# Editing a minibinder against a MerR family regulator

The target is a MerR family transcriptional regulator from Pseudonocardiaceae.

Target sequence: MTYAIAQAAERSGLSIDTLRYYERIGLVEPPARDSGGRRSYTDEDLSWLEFLTKLRTTGMPIRMMREYAQLRMRGAGTNSRRRQILIDHRKDVLNRIAELQTCLEALNYKINLYDDMVQEASA

Starting binder sequence: SRLRERAKKNLKRIKKKKKEYKKYIRDAYAEIADDDDDDEDEDEKWERVRVLARRIKIWTQAVEMFDEMIEELREIIRDN

Computed backbone of the complex, before any changes:
């Protein structure tokens, strides 16, 4: 199954400009071209784009994403280094989750106070 | 008053959250002290301790936040 750039953007949650940018900076290999010279993305390309989006959304810097992508392109000999990059990122993500959970508790507390104030004013 | 009764309900909720986070802290300290995993090398042990210490710091700050909320709610109850 292959997808045009607009379909790849929709399925990956990225803009067309972001897909071109990722190609330009080496996060993705240039996609194959169809008979009309247009970019043609495979299911494998979409799976990789989905993974890159998870790294980006969870706060991995573009520089580290580029390092991970370059190691991936070199093949299985870099598995250990790629694993270490993801282990380090996971630690950061888990600590961010703990911080966000405490922020959520503060928000819930304030929302409950405002609910009380609104109820008193409406009575 | 309705405000007083709602503050009492919220106080009970926040006290329960504080207890939960104190349990997270206790469990993390217990995990740091655990020597049963003899297969860990020294670098793995220090990395595990570093991660747990960061979580303990985050959760300790949350417990302090819950204490501040508890005091605020007690003032609302006293004043209403």
């Amino acid at each position: 199954m292959t997808y045009a750039i607009a379909q790849a953007a929709e399925r990956s949650g990225l803009s067309i400009d972001t897909l071109r940018y990722y190609e330009r900076i080496g996060l993705v290999e240039p996609p194959a071209r169809d008979s009309g010279g247009r970019r043609s993305y495979t299911d494998e390309d979409l799976s990789w784009l989905e993974f890159l989006t998870k790294l980006r959304t969870t706060g991995m810097p573009i520089r580290m994403m580029r390092e991970y992508a370059q190691l991936r392109m070199r093949g299985a000999g870099t598995n250990s280094r790629r694993r270490q990059i993801l282990i380090d990122h996971r630690k950061d993500v888990l600590n961010r989750i703990a911080e966000l959970q405490t922020c959520l508790e503060a928000l819930n507390y304030k929302i409950n106070l405002y609910d009380d104030m609104v109820q008193e004013a409406s009575a | 008053s309705r405000l007083r009764e709602r503050a009492k309900k919220n106080l009970k909720r926040i006290k329960k959250k504080k207890k939960e986070y104190k349990k997270y802290i206790r469990d993390a300290y217990a995990e740091i002290a655990d020597d049963d995993d003899d297969d860990e090398d020294e670098d793995e042990k220090w990395e595990r301790v570093r991660v747990l210490a960061r979580r303990i710091k985050i959760w300790t700050q949350a417990v302090e936040m819950f204490d501040e909320m508890i005091e605020e709610l007690r003032e609302i109850i006293r004043d209403n």

All structures and binding effects described here are computed predictions, not measurements.

## Mutant 1

Up, down or flat: where does predicted binding go when the binder carries p.Arg2Phe?

Up, and this mutant replaces the starting design as the reference, the best design so far. In the binder's first helix, Arg2 only grazes target Glu120 and Ala123. Phe2 packs against target Asp116, Gln119 and Glu120, and binder Leu3 gains contact with Asp116 too. Even polar side chains have carbon stems, and these probably give the flat ring a surface to rest on.

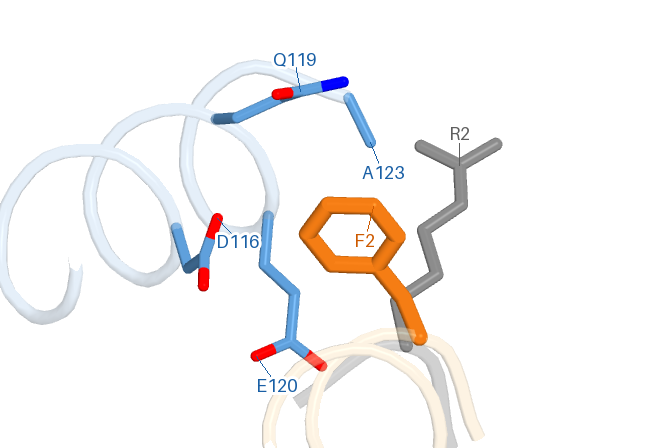
The p.Arg2Phe edit, with the old side chain gray, the new one orange, and target Asp116, Gln119, Glu120 and Ala123 blue. Only one of the repeated predictions is pictured each time, with dashes for its possible hydrogen bonds; some don't hold up in repeat predictions, and the text doesn't count them.

## Mutant 2

How is modelled binding affected by p.Phe66Tyr with p.Glu72Leu?

Very negatively, so the reference stands. In the reference's second helix, Phe66 lies against target Glu105, while Glu72 packs against target Tyr109 and hydrogen-bonds to it. The mutant cannot be placed reliably on the target, so its contacts are unknown. Leucine's side chain cannot form that hydrogen bond, which may contribute, but the two edits are not separated.

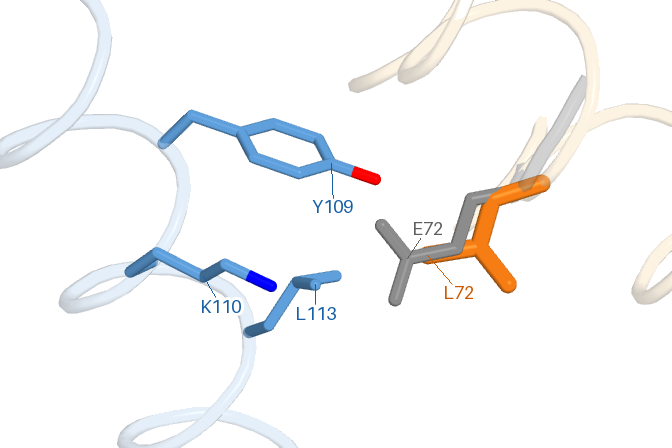
The p.Glu72Leu edit, overlaid on the reference pose beside target Tyr109, Lys110 and Leu113.

## Mutant 3

Would p.Phe2Thr be expected to tighten or loosen the grip on the target?

Loosen it, so Phe2 stays. The binder's ring covers target Asp116, Gln119 and Glu120, whereas Thr2 makes no lasting contact, and neighbouring Leu3 loses its packing with target Glu120. Threonine is probably too short to span this patch.

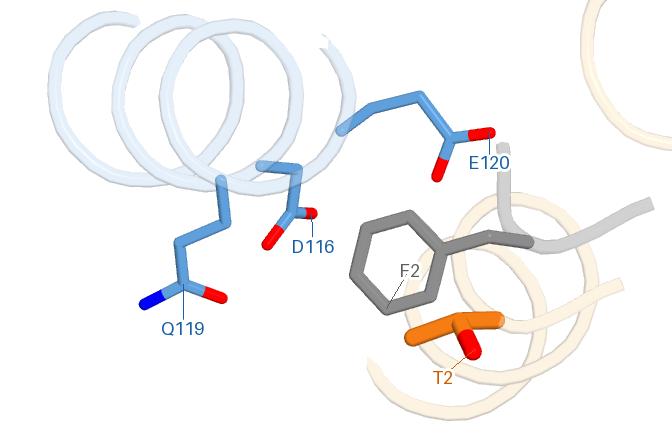
The p.Phe2Thr edit with target Asp116, Gln119 and Glu120.

## Mutant 4

Does p.Glu47Ser weaken or strengthen predicted binding?

Neither; it is about steady, and the edit is not kept. Binder Glu47, in the second helix, sits near the similarly negative target Asp88. Ser47 removes that pairing of like charges and hydrogen-bonds to target Lys91. The exchange looks favorable, and the contacts do not explain why it brings no clear gain.

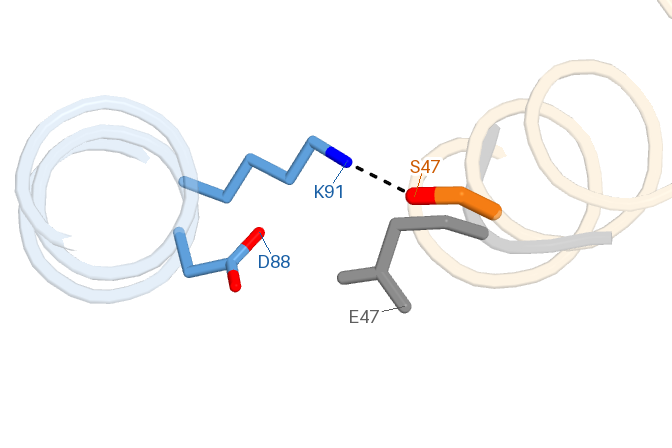
The p.Glu47Ser edit near target Asp88 and Lys91.

## Mutant 5

Is p.Phe2Arg with p.Trp59Tyr a gain-of-affinity combination in the model?

No, predicted affinity falls, and the pair is dropped. Binder Arg2 merely brushes target Gln119, and packing is lost between binder Leu3 and target Glu120 and between binder Arg54 and target Asn95. In the second helix, Tyr59 settles against target Ala98, which Trp59 hardly reaches. Undoing the edit from mutant 1 is the likelier cause of the decline.

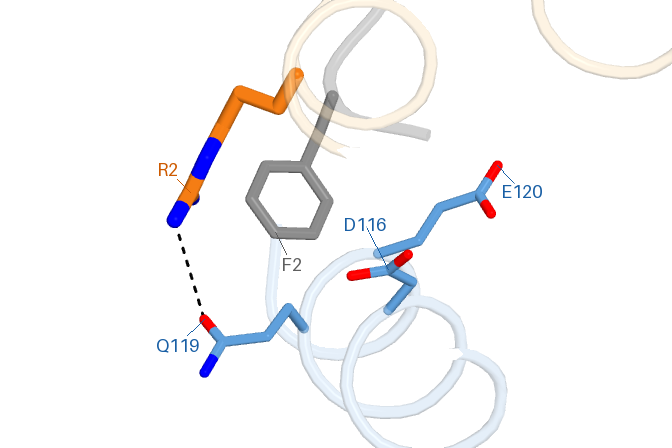
The p.Phe2Arg edit beside target Asp116, Gln119 and Glu120.

## Mutant 6

Does computed binding go up, go down or stay flat with p.Phe2Tyr and p.Ile32Val?

Down, and neither edit is kept. In the reference, Phe2 rests on target Asp116, Gln119 and Glu120, while Ile32, further along the first helix, has no stable contact with the target. Adding a hydroxyl and removing a carbon are both modest changes, yet the mutant has no dependable pose, so contacts cannot show which one matters.

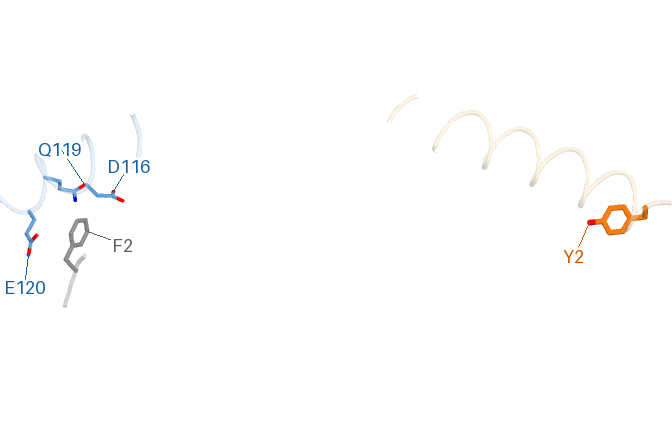
The p.Phe2Tyr edit, superimposed on the reference pose with target Asp116, Gln119 and Glu120.

## Mutant 7

How is predicted binding affected by p.Asn10His, p.Gln61Arg and p.Ala62Gly together?

Positively, and all three enter the reference. In the first helix, His10 keeps the hydrogen bond that Asn10 makes to target Asp116 and adds packing against target Asn112. In the second, neither Gln61 nor Arg61 engages the target consistently here, and Gly62 touches target Thr102 less than Ala62 does.

Meanwhile, binder Tyr21 and Met65 gain packing against Thr102, and Tyr21 also hydrogen-bonds to it. Removing alanine's methyl may make room for them, although no single edit can be given the credit.

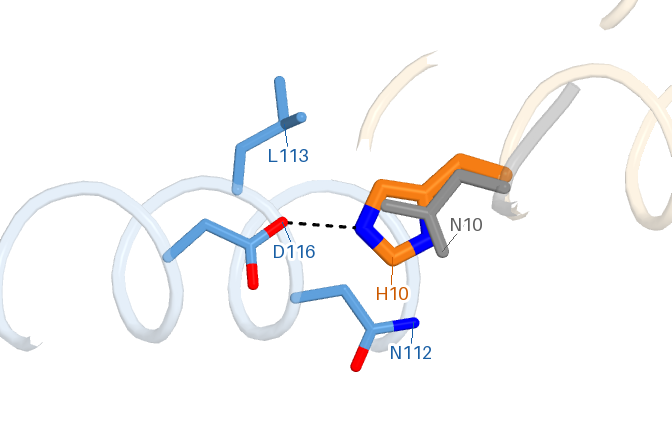
The p.Asn10His edit with target Asn112, Leu113 and Asp116.

## Mutant 8

Would p.Leu3Ile with p.Tyr21Asp tighten or loosen the modelled grip?

Loosen it greatly, leaving the reference unchanged. Binder Ile3 meets target Asp116 and Glu120 as Leu3 does, but Asp21 loses both the packing and the hydrogen bond with target Thr102. A backbone hydrogen bond between binder Val51 and target Asn95 also goes, while binder Glu72 gains a salt bridge to target Lys110. Position 21 is the main suspect, since aspartate has neither the reach nor the ring of tyrosine.

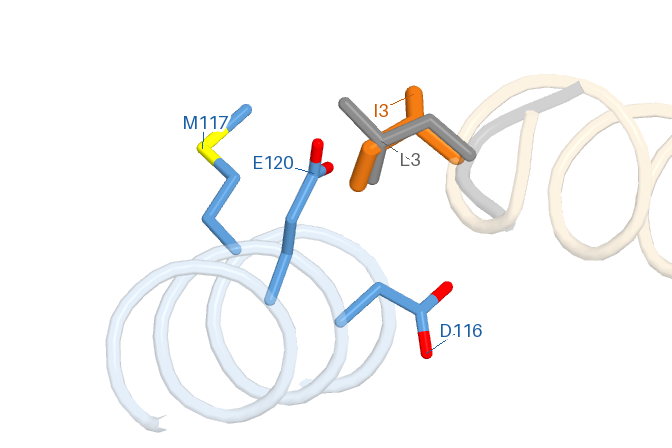
The p.Leu3Ile edit beside target Asp116, Met117 and Glu120.

## Mutant 9

Is p.Glu72Met predicted to weaken or strengthen binding?

Weaken it, so the binder keeps Glu72. Glutamate both packs against target Tyr109 and hydrogen-bonds to it, whereas methionine only skims it. The salt bridge from binder Arg54 to target Glu99 disappears too, as does a backbone hydrogen bond between binder Met69 and target Tyr109. Position 72 seems to need a good hydrogen-bond acceptor more than a hydrophobic chain.

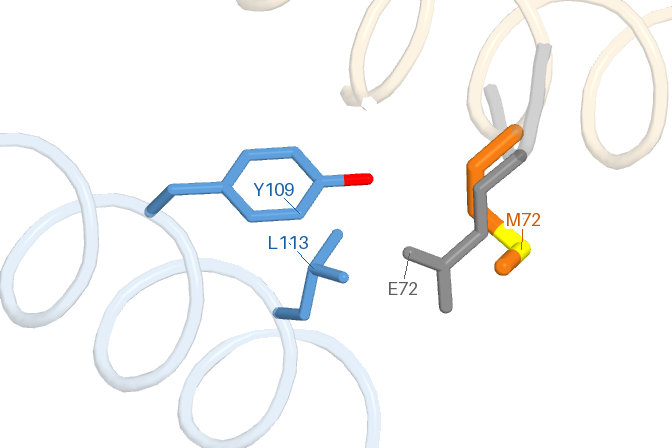
The p.Glu72Met edit with target Tyr109 and Leu113.

## Mutant 10

Do p.Phe2Tyr, p.Tyr21Asp and p.Glu47Gln add up to a predicted gain of affinity?

No, they reduce it, and none is carried forward. Binder Tyr2 keeps the packing partners of Phe2, and Gln47 removes a negative charge near target Asp88 and Asp92, but Asp21 again loses target Thr102. That loss is a plausible cause, though not an isolated one.

Elsewhere, binder Glu72 and Ile76 gain contacts with target Lys110 and Leu113, respectively. Binder His10 and Phe66 stop packing against target Asn112 and Glu105, and the backbone hydrogen bond between binder Met69 and target Tyr109 is lost.

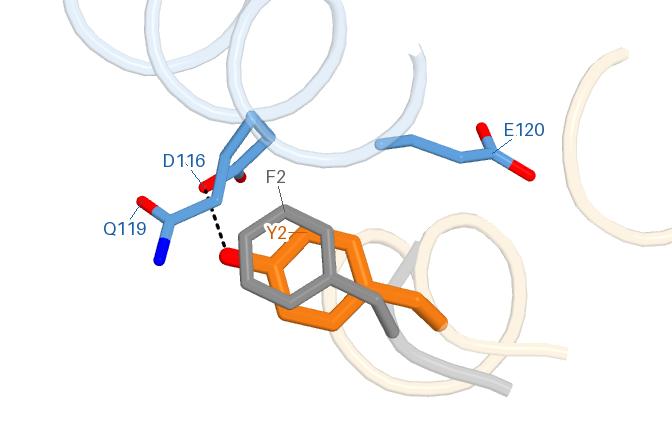
The p.Phe2Tyr edit near target Asp116, Gln119 and Glu120.

## Mutant 11

Up, down or flat: what is expected of binding with p.Phe2Gln, p.Tyr21Arg and p.Leu73Val?

Far down, and the reference holds. All three edits replace binder residues that pack against the target: Phe2 around Gln119, Tyr21 at Thr102 and Leu73 at Tyr109. No trustworthy pose emerges for the mutant. Losing two rings and shortening a hydrophobic side chain may loosen several parts of the interface at once.

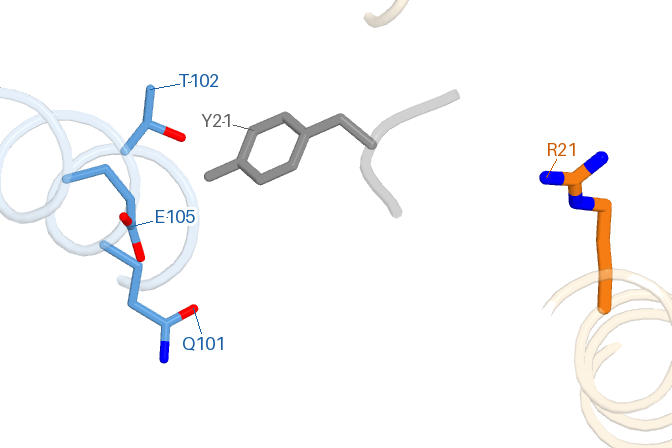
The p.Tyr21Arg edit, overlaid on the reference pose with target Gln101, Thr102 and Glu105.

## Mutant 12

How does computed binding respond to p.Arg50Lys with p.Glu72Ala?

Negatively, so both are set aside. Binder Arg50, in the second helix, forms a salt bridge with target Asp92 that Lys50 does not maintain despite its equal charge. Binder Ala72 loses the hydrogen bond to target Tyr109 and scarcely touches it. Binder Tyr21 also loses its packing, and Val51 and Met69 their backbone hydrogen bonds with the target. The result fits mutant 9, though either edit could contribute.

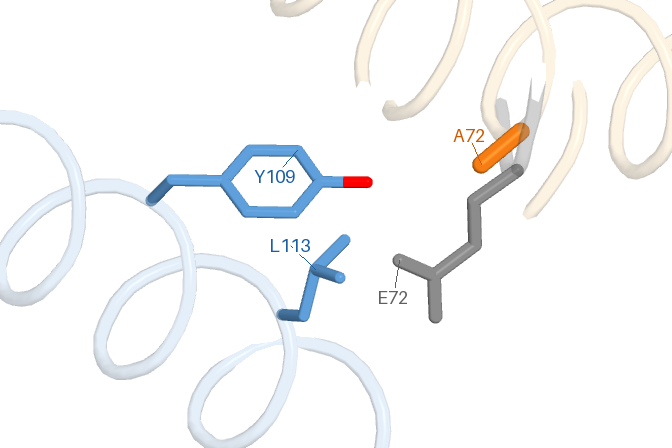
The p.Glu72Ala edit beside target Tyr109 and Leu113.

## Mutant 13

Would p.Phe2His, p.Leu3Phe and p.Glu72Lys tighten or loosen the predicted grip?

Loosen it sharply, and none is kept. Binder His2 finds no stable partner, Phe3 retains target Asp116 but not Glu120, and Lys72 only grazes target Tyr109. Binder Ile14, Arg50 and Val51 lose contacts as well. The damage probably comes from several places, and histidine's smaller, more polar ring does not reproduce the packing of Phe2 in this mutant.

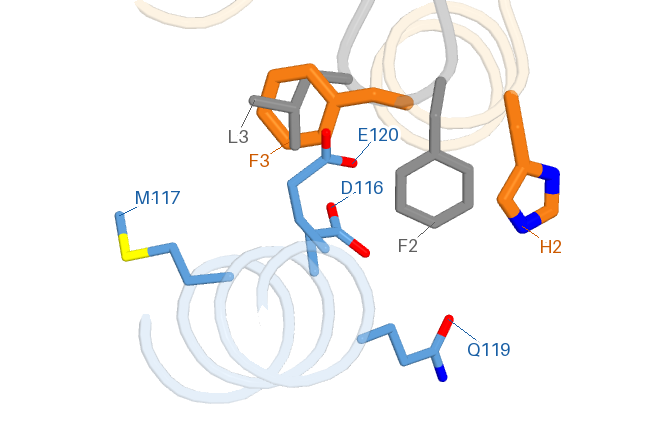
The p.Leu3Phe and p.Phe2His edits with target Asp116, Met117, Gln119 and Glu120.

## Mutant 14

Does p.Lys12Ala weaken or strengthen modelled binding?

Neither; it stays about level, and the reference keeps Lys12. Neither lysine nor alanine at this first-helix position holds a contact with the target, which probably explains the tolerance. The backbone hydrogen bond between binder Met69 and target Tyr109 is lost here too, suggesting that its loss alone does not account for the earlier declines.

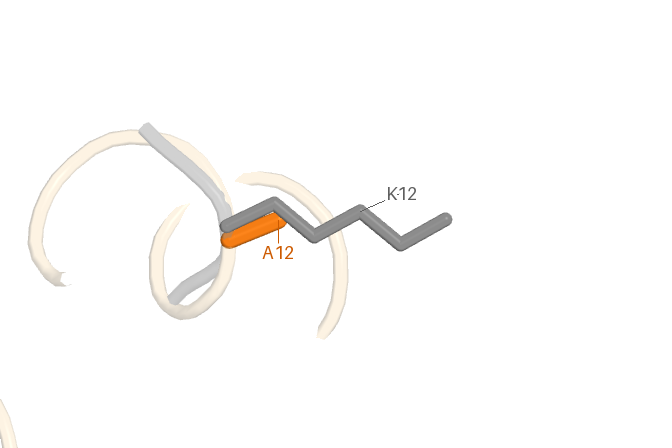
The p.Lys12Ala edit, with no target residue near enough to be drawn.

## Mutant 15

Is p.Trp59Tyr with p.Glu64Arg expected to be a gain-of-affinity pair?

Yes, predicted affinity improves, and both edits join the reference. As in mutant 5, binder Tyr59 packs against target Ala98 where Trp59 makes only glancing contact, but this time Phe2 is present. Binder position 64, also in the second helix, has no persistent target contact before or after. The smaller ring may fit better, and the charge reversal may suit the target's acid-rich face from a distance; their shares are unknown.

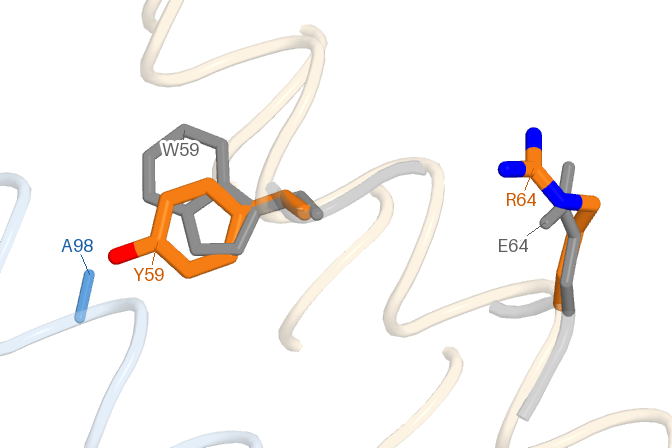
The p.Trp59Tyr and p.Glu64Arg edits with target Ala98.

## Mutant 16

With p.Glu47Ser and p.Val51Ala, is predicted binding up, down or flat?

Up, making this mutant the reference. Binder Ser47 removes a negative charge near target Asp92 and hydrogen-bonds to target Asp88. Binder Ala51 preserves valine's packing against target Lys91 and its backbone hydrogen bond with target Asn95. Binder Glu44 and Arg55 gain packing against target Gln84 and Asn95, respectively.

Alone in an earlier reference, p.Glu47Ser makes little predicted difference. The small, helix-favoring alanine may let this stretch sit closer, or the edits may depend on each other or on the intervening changes.

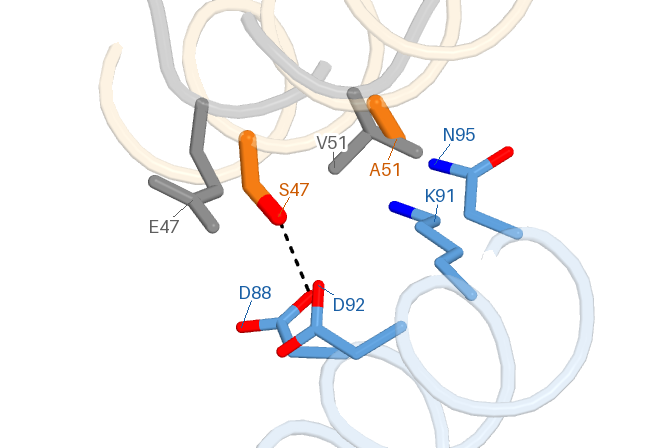
The p.Val51Ala and p.Glu47Ser edits beside target Asp88, Lys91, Asp92 and Asn95.

## Mutant 17

How is modelled binding affected by p.Arg54Glu?

It isn't, really, and Arg54 stays. Binder Arg54 packs against target Asn95 and forms a salt bridge with target Glu99, whereas Glu54 just brushes Asn95. Binder Arg50 gains a salt bridge to target Asp92, which may compensate. The original bridge may also be worth little, as is common for charge pairs exposed to water.

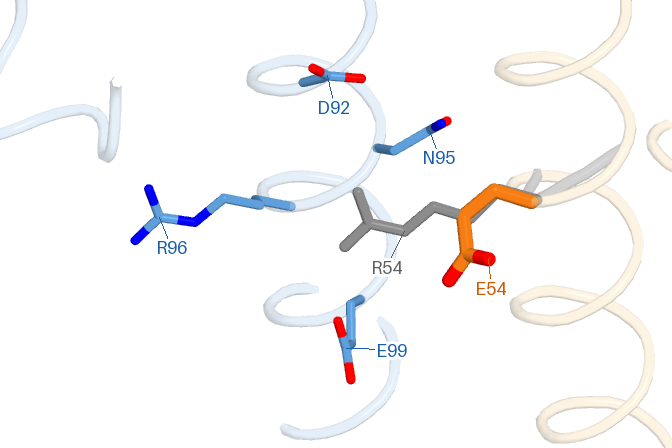
The p.Arg54Glu edit with target Asp92, Asn95, Arg96 and Glu99.

## Mutant 18

Would p.Phe2Met, p.Leu3Tyr and p.Glu72Arg tighten or loosen the computed grip?

Loosen it a great deal, so the reference is retained. Binder Phe2 and Leu3 normally share the patch around target Asp116 and Glu120, and binder Glu72 hydrogen-bonds to target Tyr109. The mutant's placement is too uncertain to read new contacts. Mutant 13 alters the same three positions with a similar result, suggesting that they tolerate joint replacement poorly.

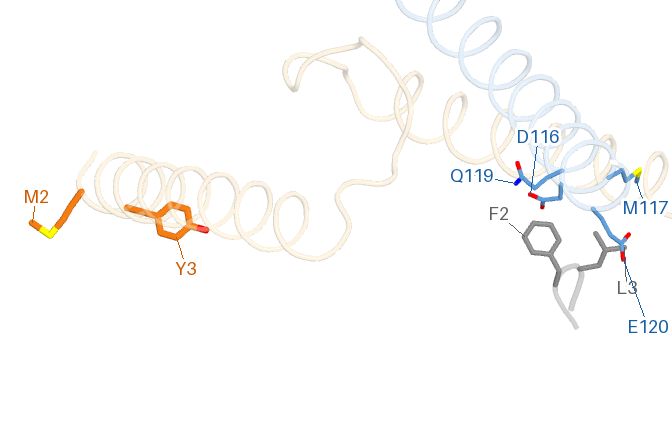
The p.Phe2Met and p.Leu3Tyr edits, superimposed on the reference pose with target Asp116, Met117, Gln119 and Glu120.

## Mutant 19

Does p.Tyr21Ser weaken or strengthen predicted binding?

It weakens it greatly, and Tyr21 remains. Binder Ser21 keeps neither the packing nor the hydrogen bond with target Thr102. The pose shifts, and binder Arg54 and Arg55 both stop packing against target Asn95. This single edit isolates the importance of position 21. A hydroxyl alone appears insufficient without the ring that carries it out to the target.

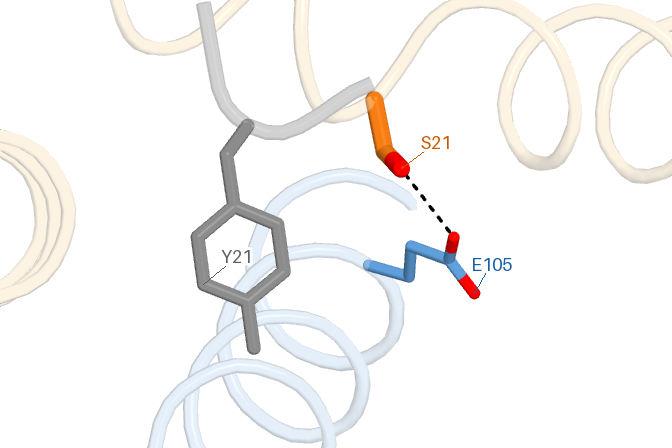
The p.Tyr21Ser edit and target Glu105, with the reference binder overlaid on the mutant's pose.

## What this target wants from a binder

The best design overall is mutant 16, predicted to bind far better than the start and modelled with a confident interface. It carries p.Arg2Phe, p.Asn10His, p.Glu47Ser, p.Val51Ala, p.Trp59Tyr, p.Gln61Arg, p.Ala62Gly and p.Glu64Arg.

Final binder sequence: SFLRERAKKHLKRIKKKKKEYKKYIRDAYAEIADDDDDDEDEDEKWSRVRALARRIKIYTRGVRMFDEMIEELREIIRDN

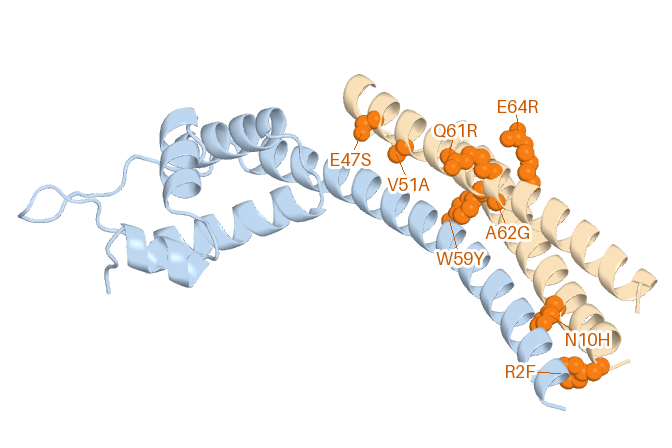
The whole final complex, with the target pale blue, the binder pale orange and side chains that differ from the start shown as orange spheres.

The predictions favor two binder helices laid along the target's helical surface from Gln84 to Glu120. Single edits support three anchors. Binder position 2 favors a phenylalanine ring across target Asp116, Gln119 and Glu120. Position 21 favors tyrosine, which both packs and hydrogen-bonds at target Thr102, and position 72 favors glutamate, which does the same at target Tyr109.

Around these anchors, binder Leu3, Ile14, Ile58, Met65, Phe66, Met69 and Leu73 supply hydrophobic packing. In the final model, binder Arg6 and Lys17 form salt bridges with target Asp116 and Glu105, and binder Arg54 and Arg61 both pair with target Glu99, though Arg54 appears replaceable. On the weaker evidence of combined edits, the predictions also favor histidine at binder position 10, tyrosine at 59, arginine at 61 and 64, and small residues at 47, 51 and 62.

The changes to avoid, according to the predictions, are short polar or charged replacements for the rings at positions 2 and 21, and any trade of Glu72 for a side chain that gives up its hydrogen bond to target Tyr109.